# Design review of a nanobody against a Vibrio ABM domain protein

The target was an ABM domain-containing protein from Vibrio, and the sequence used may represent a single domain of it. The binder, a nanobody (VHH), was modelled on a largely helical site where polar side chains lay beside a hydrophobic patch.

Target sequence: METVIETVQFRLTAGTTEQDAIAAAKQSQTFVKNLPGFLYRSLSHEATDDVWTDIIYWRSMDDAKQAGKQIKQAIEFQPLLSMIDCESFELKHHNLKMCSELEK

Starting nanobody sequence: EVQLVESGGGLVQAGGSLRLFCAASGFTVGDVVMAWLRQAPGKRREWVALINPAGDTLYAKSVKDRFTISRDNAKNTVSLQMNSLKPEDTAIYFCAKRVLEDGKLYKSWGQGTQVTVSS

Computed backbone of the complex, before any changes:
Amino acid sequence: METVIETVQFRLTAGTTEQDAIAAAKQSQTFVKNLPGFLYRSLSHEATDDVWTDIIYWRSMDDAKQAGKQIKQAIEFQPLLSMIDCESFELKHHNLKMCSELEK
Amino acid sequence: EVQLVESGGGLVQAGGSLRLFCAASGFTVGDVVMAWLRQAPGKRREWVALINPAGDTLYAKSVKDRFTISRDNAKNTVSLQMNSLKPEDTAIYFCAKRVLEDGKLYKSWGQGTQVTVSS
């Protein structure tokens, strides 16, 4: 079974601040951290195109898909999802092919 | 075949009320997160309200305490009661299903229903 990388890219709705988005992402992490197969997550912002990227590592594709089913309905995730410009939203799954060694 | 058909829009004076209806087929509205979205002229589509299978609701700040989303599982419908309408609420309103697949956050299938609020 291969590790899966879930990538979500989006812009924020008008009037949403960066601080709002970070707080909502931290709230959603209280839910995500307990999902089966969760490994790692980062949220980043690219300033030129004003694009946010949420990257989540899952133990398997099955875990990623089951997590998506639960995330759709999770109250902890709704604040973040409501801040997303829905026309900008993109979600993809990648199979991990190479990963550097863990540090020390 | 999935279908969502919106209705109940119209022209109303500021301060007035309207109730929108969404008839769904091809899936059960009580099993998924259902939402209302809207798109004003020259603006991007924005989320307005949602209801989850447990009946929990969430509203955009701009409509909180004025709009109420509800669901009728027996009729497989979702509705949006809109009170104290403002000219800023003028938009085409769409009923949508929360997805998170095919690269989409929401999917809608209907043409929407026009709400026009005159001052």

All structures and changes in binding described here were computed, and none was measured. Residues are numbered sequentially along each chain, without an antibody numbering scheme.

In the starting model, the nanobody's Asp31 and Val33 in CDR1 and Pro53 in CDR2 gathered around target Gln73, while Leu58 of CDR2 lay against target Gln78. From CDR3, Arg98 reached target Lys72, Gln78 and Leu81, and Leu100 and Leu105 covered the target's hydrophobic patch of Ile71, Leu81, Ile84, Cys86 and Phe89. In the framework, Trp47 rested on target Ser82, Arg45 touched target Glu87, and Arg44 formed salt bridges with target Asp85 and Glu87.

Each mutant was made from the best design at that point, called the parent, and was compared with it. All substitutions were in the nanobody.

## CDR1, CDR2 and the target's glutamines

The first mutant, V33Q, replaced the CDR1 valine that leaned on target Gln73 with a longer, polar residue. It was predicted to be harmful, and the starting design remained the parent. The mutant could not be placed reliably on the target, so its contacts were unknown. One possible reading is that the space beside Gln73 suited a compact side chain better than a long, flexible one.

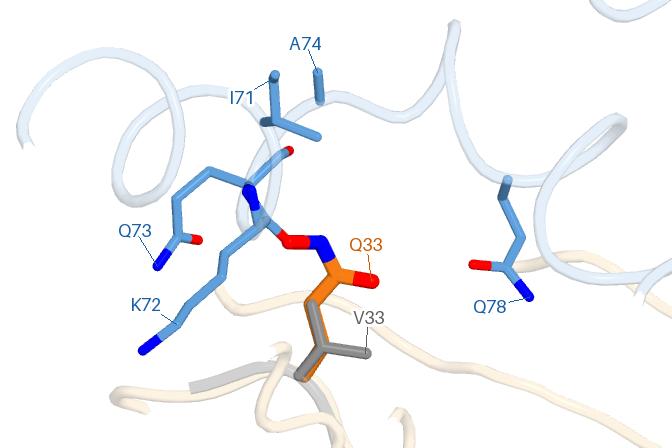
The V33Q substitution is shown with the old side chain in gray, the new one in orange, and target Ile71, Lys72, Gln73, Ala74 and Gln78 in blue. Dashes in these pictures mark polar contacts in a single prediction; the text follows the consensus of the predictions, so the two can differ.

A54D+T57I changed two CDR2 residues, neither of which had a persistent contact with the target. The pair was predicted to be beneficial and was carried forward. The new side chains also stayed clear of the target, but elsewhere nanobody Leu50 came to rest on target Gln78, Leu58 met target Pro79, and Lys61 formed a salt bridge with target Asp20. The effect may have been indirect, through the way CDR2 and its flanks sat on the site. Neither substitution was tried alone, so the credit could not be divided.

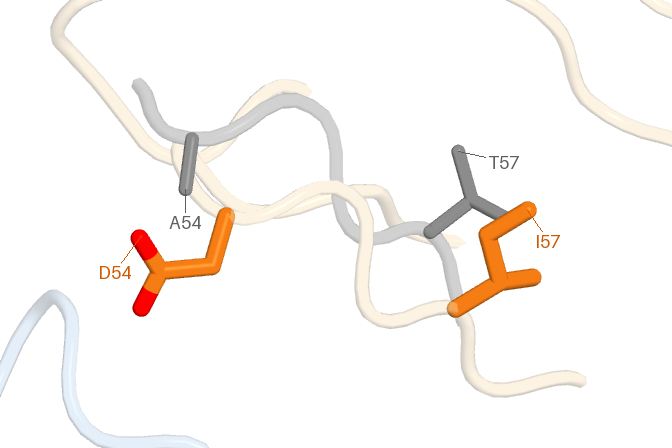
The A54D+T57I substitutions are shown, with no target residue near enough to be drawn.

L50K put a lysine in place of the CDR2 leucine that now lay against target Gln78. The prediction was strongly deleterious, and the leucine stayed. No dependable model of the complex emerged. A charged amine is costly to remove from water unless it finds a partner, and the neutral Gln78 probably offered too little in return.

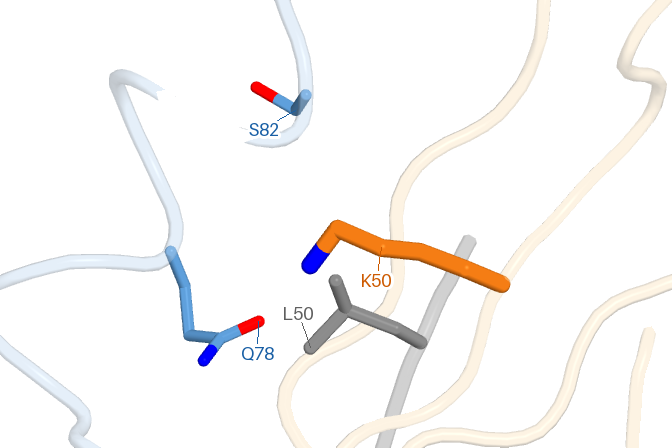
The L50K substitution is shown beside target Gln78 and Ser82.

## CDR3 and the hydrophobic patch

In the parent, Leu100 of CDR3 touched target Ile71, Lys72 and Leu81. L100I, which kept the size of the side chain but moved its branch closer to the backbone, was predicted to be harmful and was dropped. Isoleucine retained Ile71 and Lys72 but no longer reached Leu81. Nanobody Val99 gained a backbone hydrogen bond to target Lys72 and Arg45 met target Glu87, while Arg44 lost its salt bridge to that glutamate and Leu58 left target Pro79. Shape therefore seemed to matter here as well as hydrophobicity.

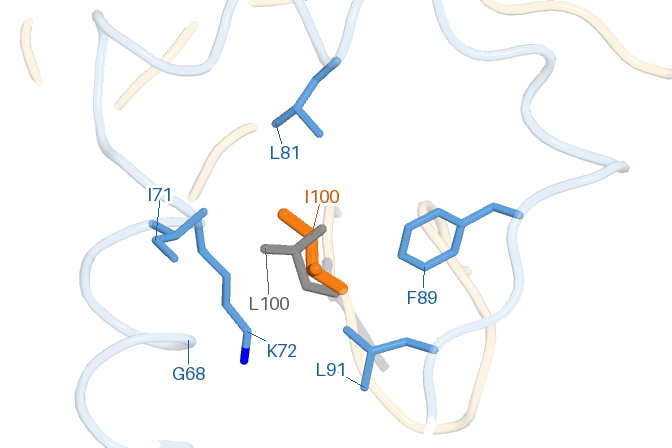
The L100I substitution is shown among target Gly68, Ile71, Lys72, Leu81, Phe89 and Leu91.

L105W introduced a large aromatic ring where a CDR3 leucine sat on target Ile84, Cys86 and Phe89. This mutant was predicted to be deleterious and was not kept. Its position on the target was too uncertain for contacts to be read. The rigid indole may have been too bulky for a space that accommodated leucine.

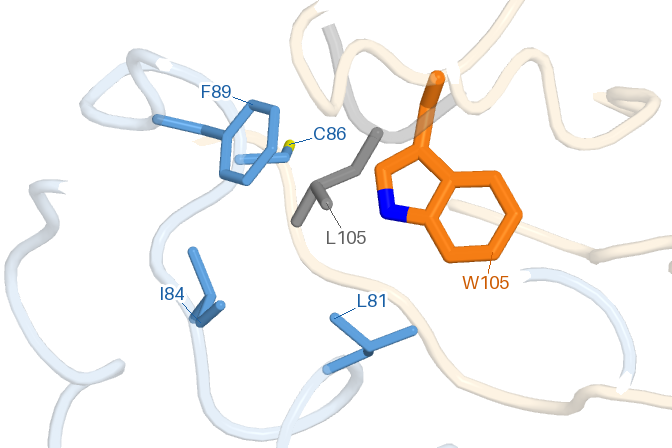
The L105W mutant is laid onto the parent's pose, beside target Leu81, Ile84, Cys86 and Phe89.

The neighbouring nanobody residue, Tyr106, contacted target Cys86, and Y106H gave it a smaller, more polar ring. A harmful effect was predicted, so tyrosine was retained. The mutant had no trustworthy bound arrangement, which left only the tentative inference that histidine covered the cysteine less well.

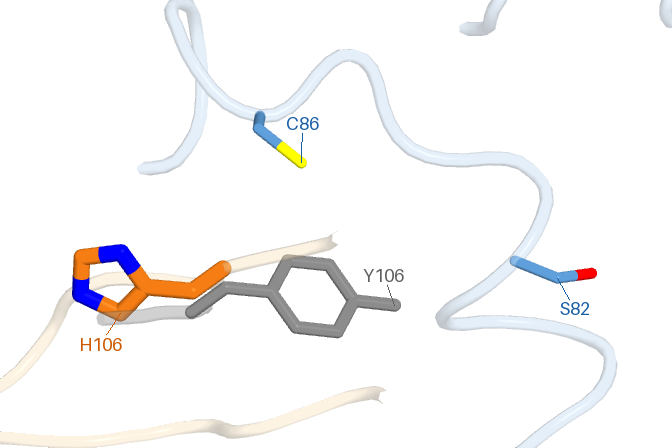
The Y106H substitution is shown with target Ser82 and Cys86.

L105G removed altogether the side chain that lay on target Ile84, Cys86 and Phe89. It was predicted to be very harmful and was discarded. The complex could not be modelled with confidence, but glycine would be expected to leave the patch uncovered and make the loop more flexible. Together with the tryptophan result, this suggested that position 105 needed hydrophobic bulk of moderate size.

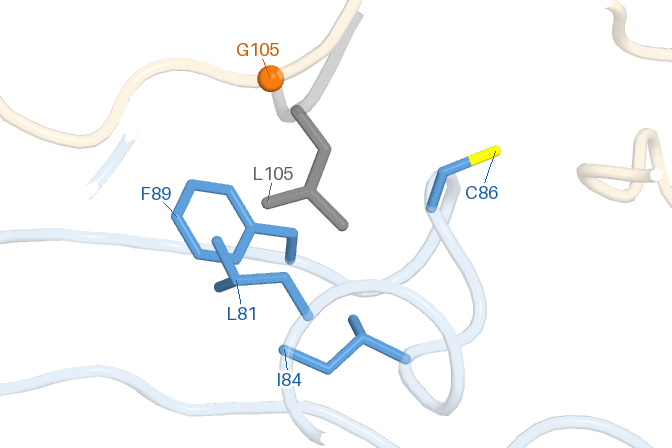
The L105G mutant is overlaid on the parent's pose, with target Leu81, Ile84, Cys86 and Phe89.

L100S exchanged the leucine touching target Ile71, Lys72 and Leu81 for a small hydroxyl side chain. The change was predicted to be severely deleterious, and the parent stood. No reliable placement was found for this mutant either. Serine probably gave up most of the nonpolar contact that isoleucine had partly preserved, which would account for the larger penalty.

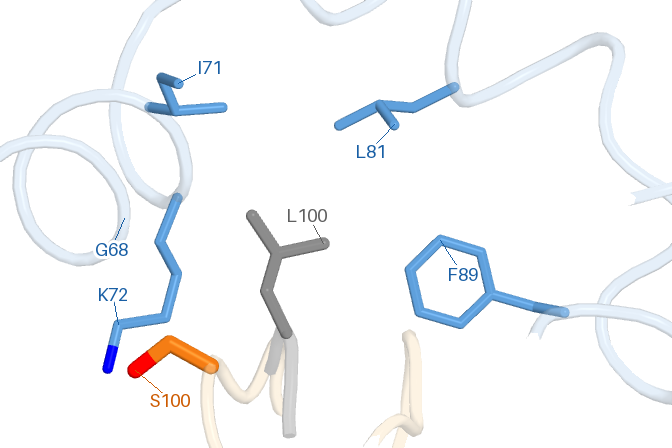
The L100S substitution is shown among target Gly68, Ile71, Lys72, Leu81 and Phe89.

## The helical face around target Gln73 and Gln78

V33Y+V99W enlarged two valines: Val33, which lay on target Gln73, and Val99 of CDR3, which only grazed target Lys72. The combination was predicted to be harmful, and neither substitution was kept. Tyr33 touched target Gln73 and Gln78 and hydrogen-bonded to the Gln73 backbone, while Trp99 made a backbone hydrogen bond to Lys72. However, nanobody Asp31 lost its backbone hydrogen bond to Gln73, and Arg44 lost its salt bridge with target Glu87. The added bulk may have disturbed more than it contributed, although the responsible substitution could not be identified.

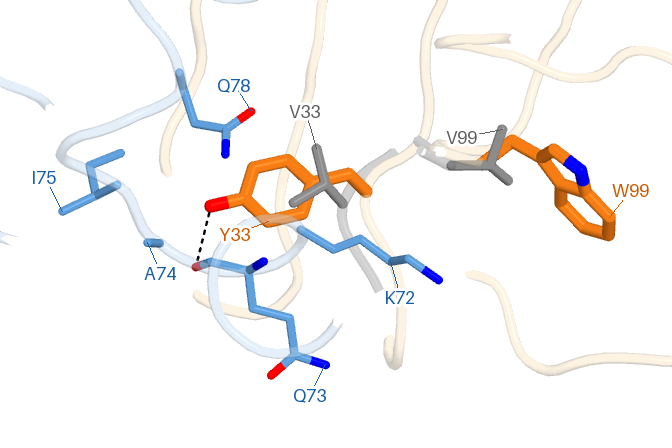
The V33Y+V99W substitutions are shown with target Lys72, Gln73, Ala74, Ile75 and Gln78.

L50S placed a small polar residue where leucine rested on target Gln78. It was predicted to be deleterious and was set aside. Serine kept contact with Gln78 and added a hydrogen bond to it. Nanobody Trp47 also reached Gln78, Leu58 met target Ile75, and Arg98 bonded to the backbone of target Ile71, but Arg44 lost its packing against target Asp85 and Glu87 and its salt bridge to the latter. Since both serine and lysine fared worse than leucine, position 50 appeared to favor nonpolar bulk, even opposite a polar residue.

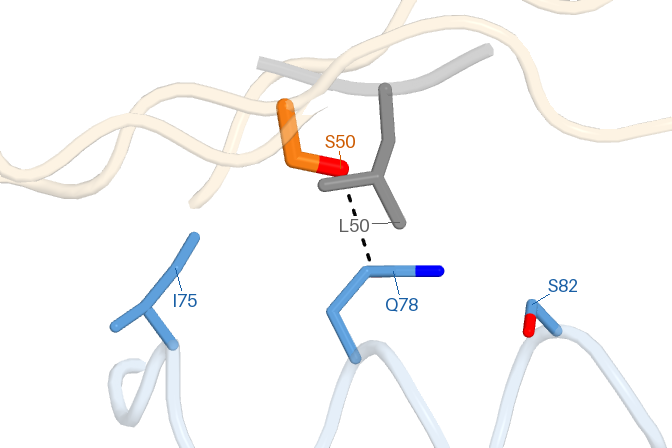
The L50S substitution is shown beside target Ile75, Gln78 and Ser82.

G55L added a side chain at a CDR2 glycine that had no lasting contact with the target. This was predicted to be helpful, and the mutant became the parent. Leu55 itself did not settle on the target, but nearby Leu58 gained a contact with target Ile75. Replacing glycine may have restricted the loop to a more suitable shape. The Ile75 contact was no guarantee of improvement, since it had also appeared with L50S.

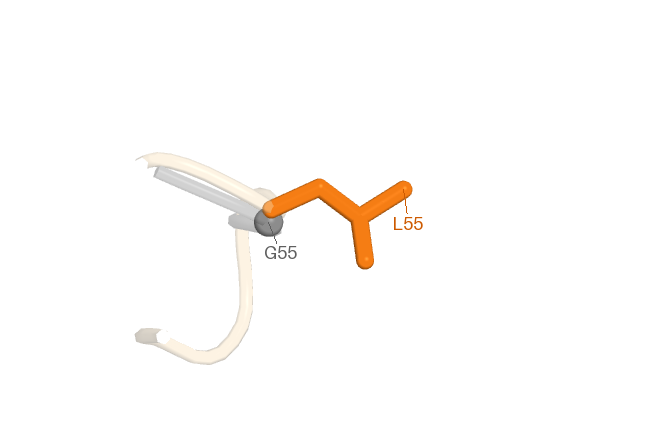
The G55L substitution is shown, with no target residue within drawing distance.

## CDR3 beside target Lys72 and Leu81

L100Y put an aromatic ring in place of the leucine that contacted target Ile71, Lys72 and Leu81. The substitution was predicted to be harmful, and leucine was kept. Tyrosine held on to Ile71 and Lys72 and extended to target Phe89 and Leu91, but it missed Leu81, and nanobody Arg44 parted from target Glu87. Isoleucine had likewise lost Leu81 and the Glu87 salt bridge. Leucine seemed to fit these parents better than a smaller, larger or differently branched residue.

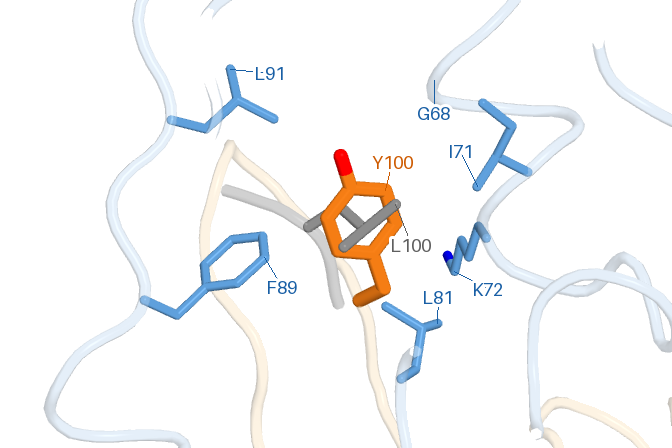
The L100Y substitution is shown among target Gly68, Ile71, Lys72, Leu81, Phe89 and Leu91.

Nanobody Arg98 lay against target Lys72 and Leu81 and hydrogen-bonded to target Gln78. R98I, which made this residue shorter and uncharged, was predicted to be highly beneficial and was carried forward. The nanobody shifted on the target, with Ile98 touching target Ser82 and Val33 gaining target Gln78. Framework Arg44 left target Asp85 and Glu87 for a contact with target Gly15 and a salt bridge with target Asp20. Removing a long, positive side chain from beside Lys72 may have eased repulsion and allowed a better seating, though the movement made it hard to single out one cause.

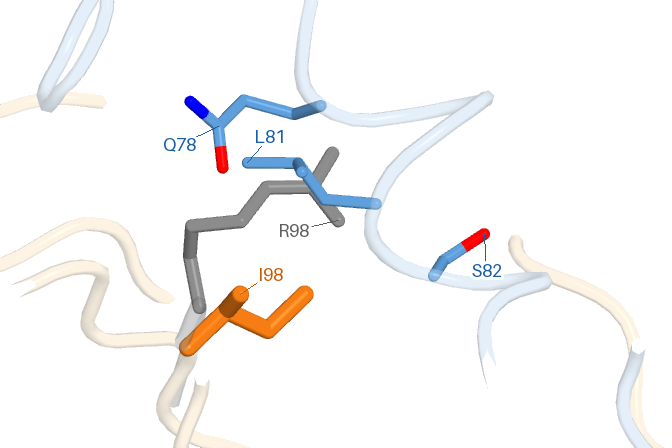
The R98I substitution is shown with the old binder laid onto the new pose, beside target Gln78, Leu81 and Ser82.

## The edges of the site

G30E introduced an acidic side chain at a CDR1 glycine that had no consistent contact with the target. A helpful effect was predicted, and the substitution joined the parent. Glu30 formed no stable contact either, so the contacts did not explain the gain. A change in loop flexibility or overall charge was a possible cause.

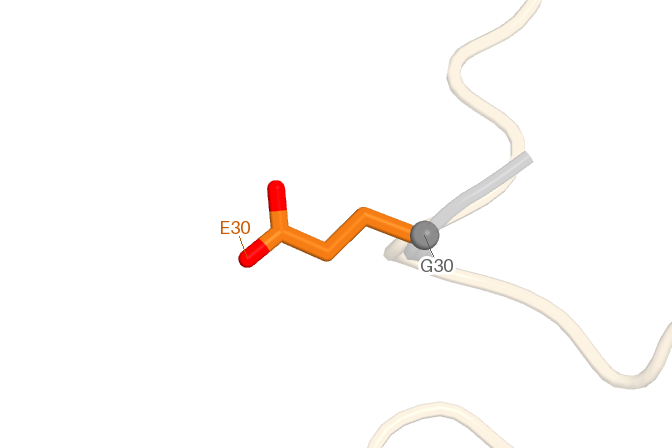
The G30E substitution is shown, with no target residue close enough to appear.

Asp56 of CDR2 rested against target Ile75, and D56T replaced it with a neutral, branched residue. The mutant was predicted to be strongly deleterious and was rejected. Threonine only brushed Ile75, and target Gln73 lost both its backbone hydrogen bond with nanobody Asp31 and its contacts with nanobody Val33 and Pro53. Aspartate often stabilizes tight turns, so it may have supported a CDR2 shape that kept both loops against Gln73.

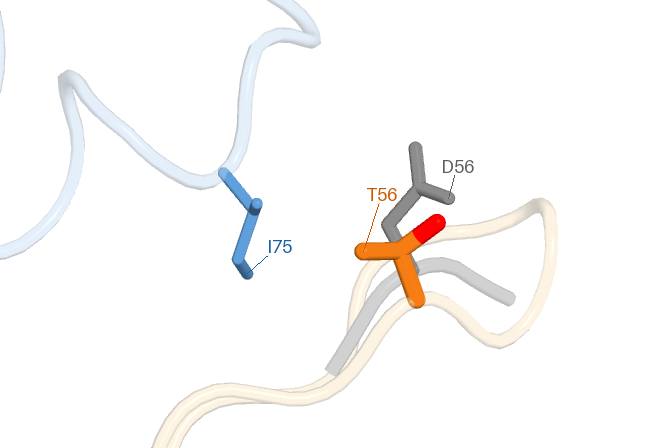
The D56T substitution is shown next to target Ile75.

V33L+K107L altered two separate parts of the interface. Val33 touched target Gln73 and Gln78, while Lys107 of CDR3 lay on target Cys86 and hydrogen-bonded to the backbone of target Leu81, Ser82 and Ile84. Together the substitutions were predicted to be very harmful, and the parent was unchanged. The model gave no credible bound position. Leucine cannot donate the side-chain hydrogen bonds that lysine offers to backbone carbonyls, which was one plausible cause. Crowding at position 33 was another, and this mutant could not separate them.

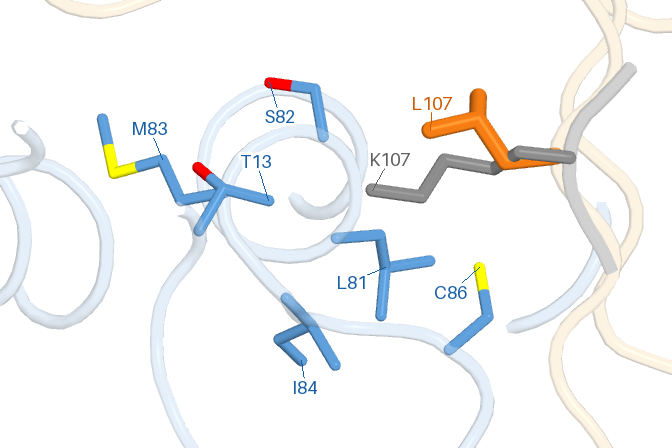
The K107L substitution is shown with target Thr13, Leu81, Ser82, Met83, Ile84 and Cys86.

I51L moved the branch of a CDR2 side chain that made only glancing contact with target Ile75. It was predicted to be neutral, and the parent was retained. Leucine remained just as marginal to Ile75, which probably explained why this conservative exchange mattered so little.

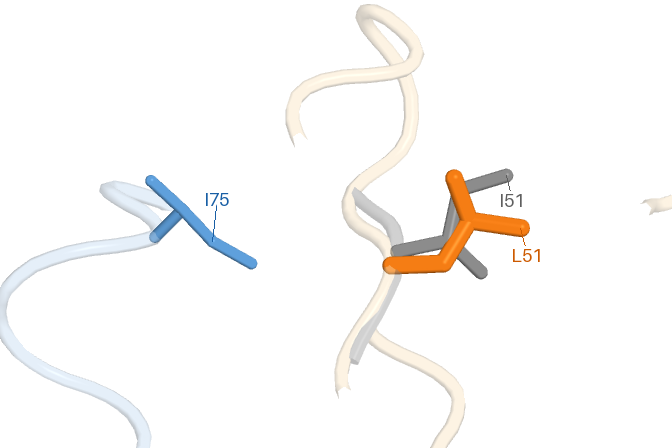
The I51L substitution is shown near target Ile75.

## The interface as a whole

The best design overall carried G30E+A54D+G55L+T57I+R98I. Its predicted binding was far better than that of the starting nanobody, and its interface was modelled with confidence. Of the substituted residues, only Ile98 made steady contact with the target, lying against Leu81 in the final model.

Final nanobody sequence: EVQLVESGGGLVQAGGSLRLFCAASGFTVEDVVMAWLRQAPGKRREWVALINPDLDILYAKSVKDRFTISRDNAKNTVSLQMNSLKPEDTAIYFCAKIVLEDGKLYKSWGQGTQVTVSS

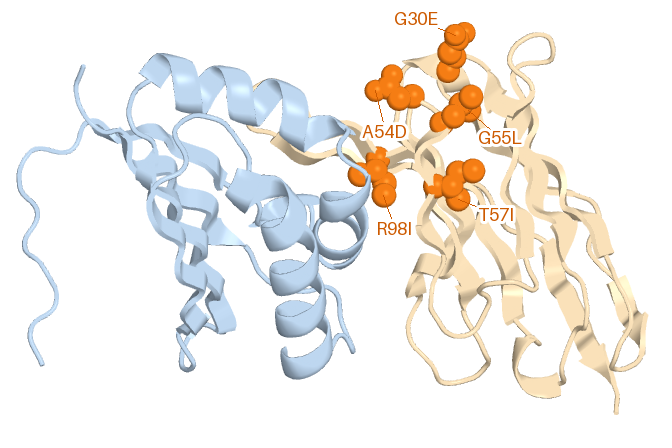
The whole final complex is shown with the target in pale blue, the nanobody in pale orange, and the side chains that differ from the start as orange spheres.

On the hydrophobic patch, the predictions favored medium-sized aliphatic side chains from CDR3. In the final model, Leu105 covered target Leu81, Ile84, Cys86 and Phe89, and Leu100 met target Lys72 and Phe89, while isoleucine was much preferred to arginine at position 98. Polar contacts bordered this core: nanobody Glu101 paired with target Lys72, Lys107 bonded to the target backbone at Leu81, Ser82 and Ile84, and Arg44 paired with target Asp20. None of these charged residues was tested by a single substitution.

Along the helical face, the predictions favored Leu50, which lay with Leu58 over target Ile75 and Pro79, and a compact Val33, which joined Asp31, Asn52 and Pro53 around target Gln73. They also favored keeping the nanobody's Asp56 and Tyr106. Apart from R98I, the predicted gains came from CDR1 and CDR2 positions outside direct contact, which made such positions worth exploring.

The single changes they disfavored most were shrinking Leu100 to serine or Leu105 to glycine, putting lysine at position 50, and replacing Asp56 with threonine. They also weighed against large aromatic rings in place of the CDR3 leucines, and against trading a well-fitting nonpolar side chain for a new hydrogen bond.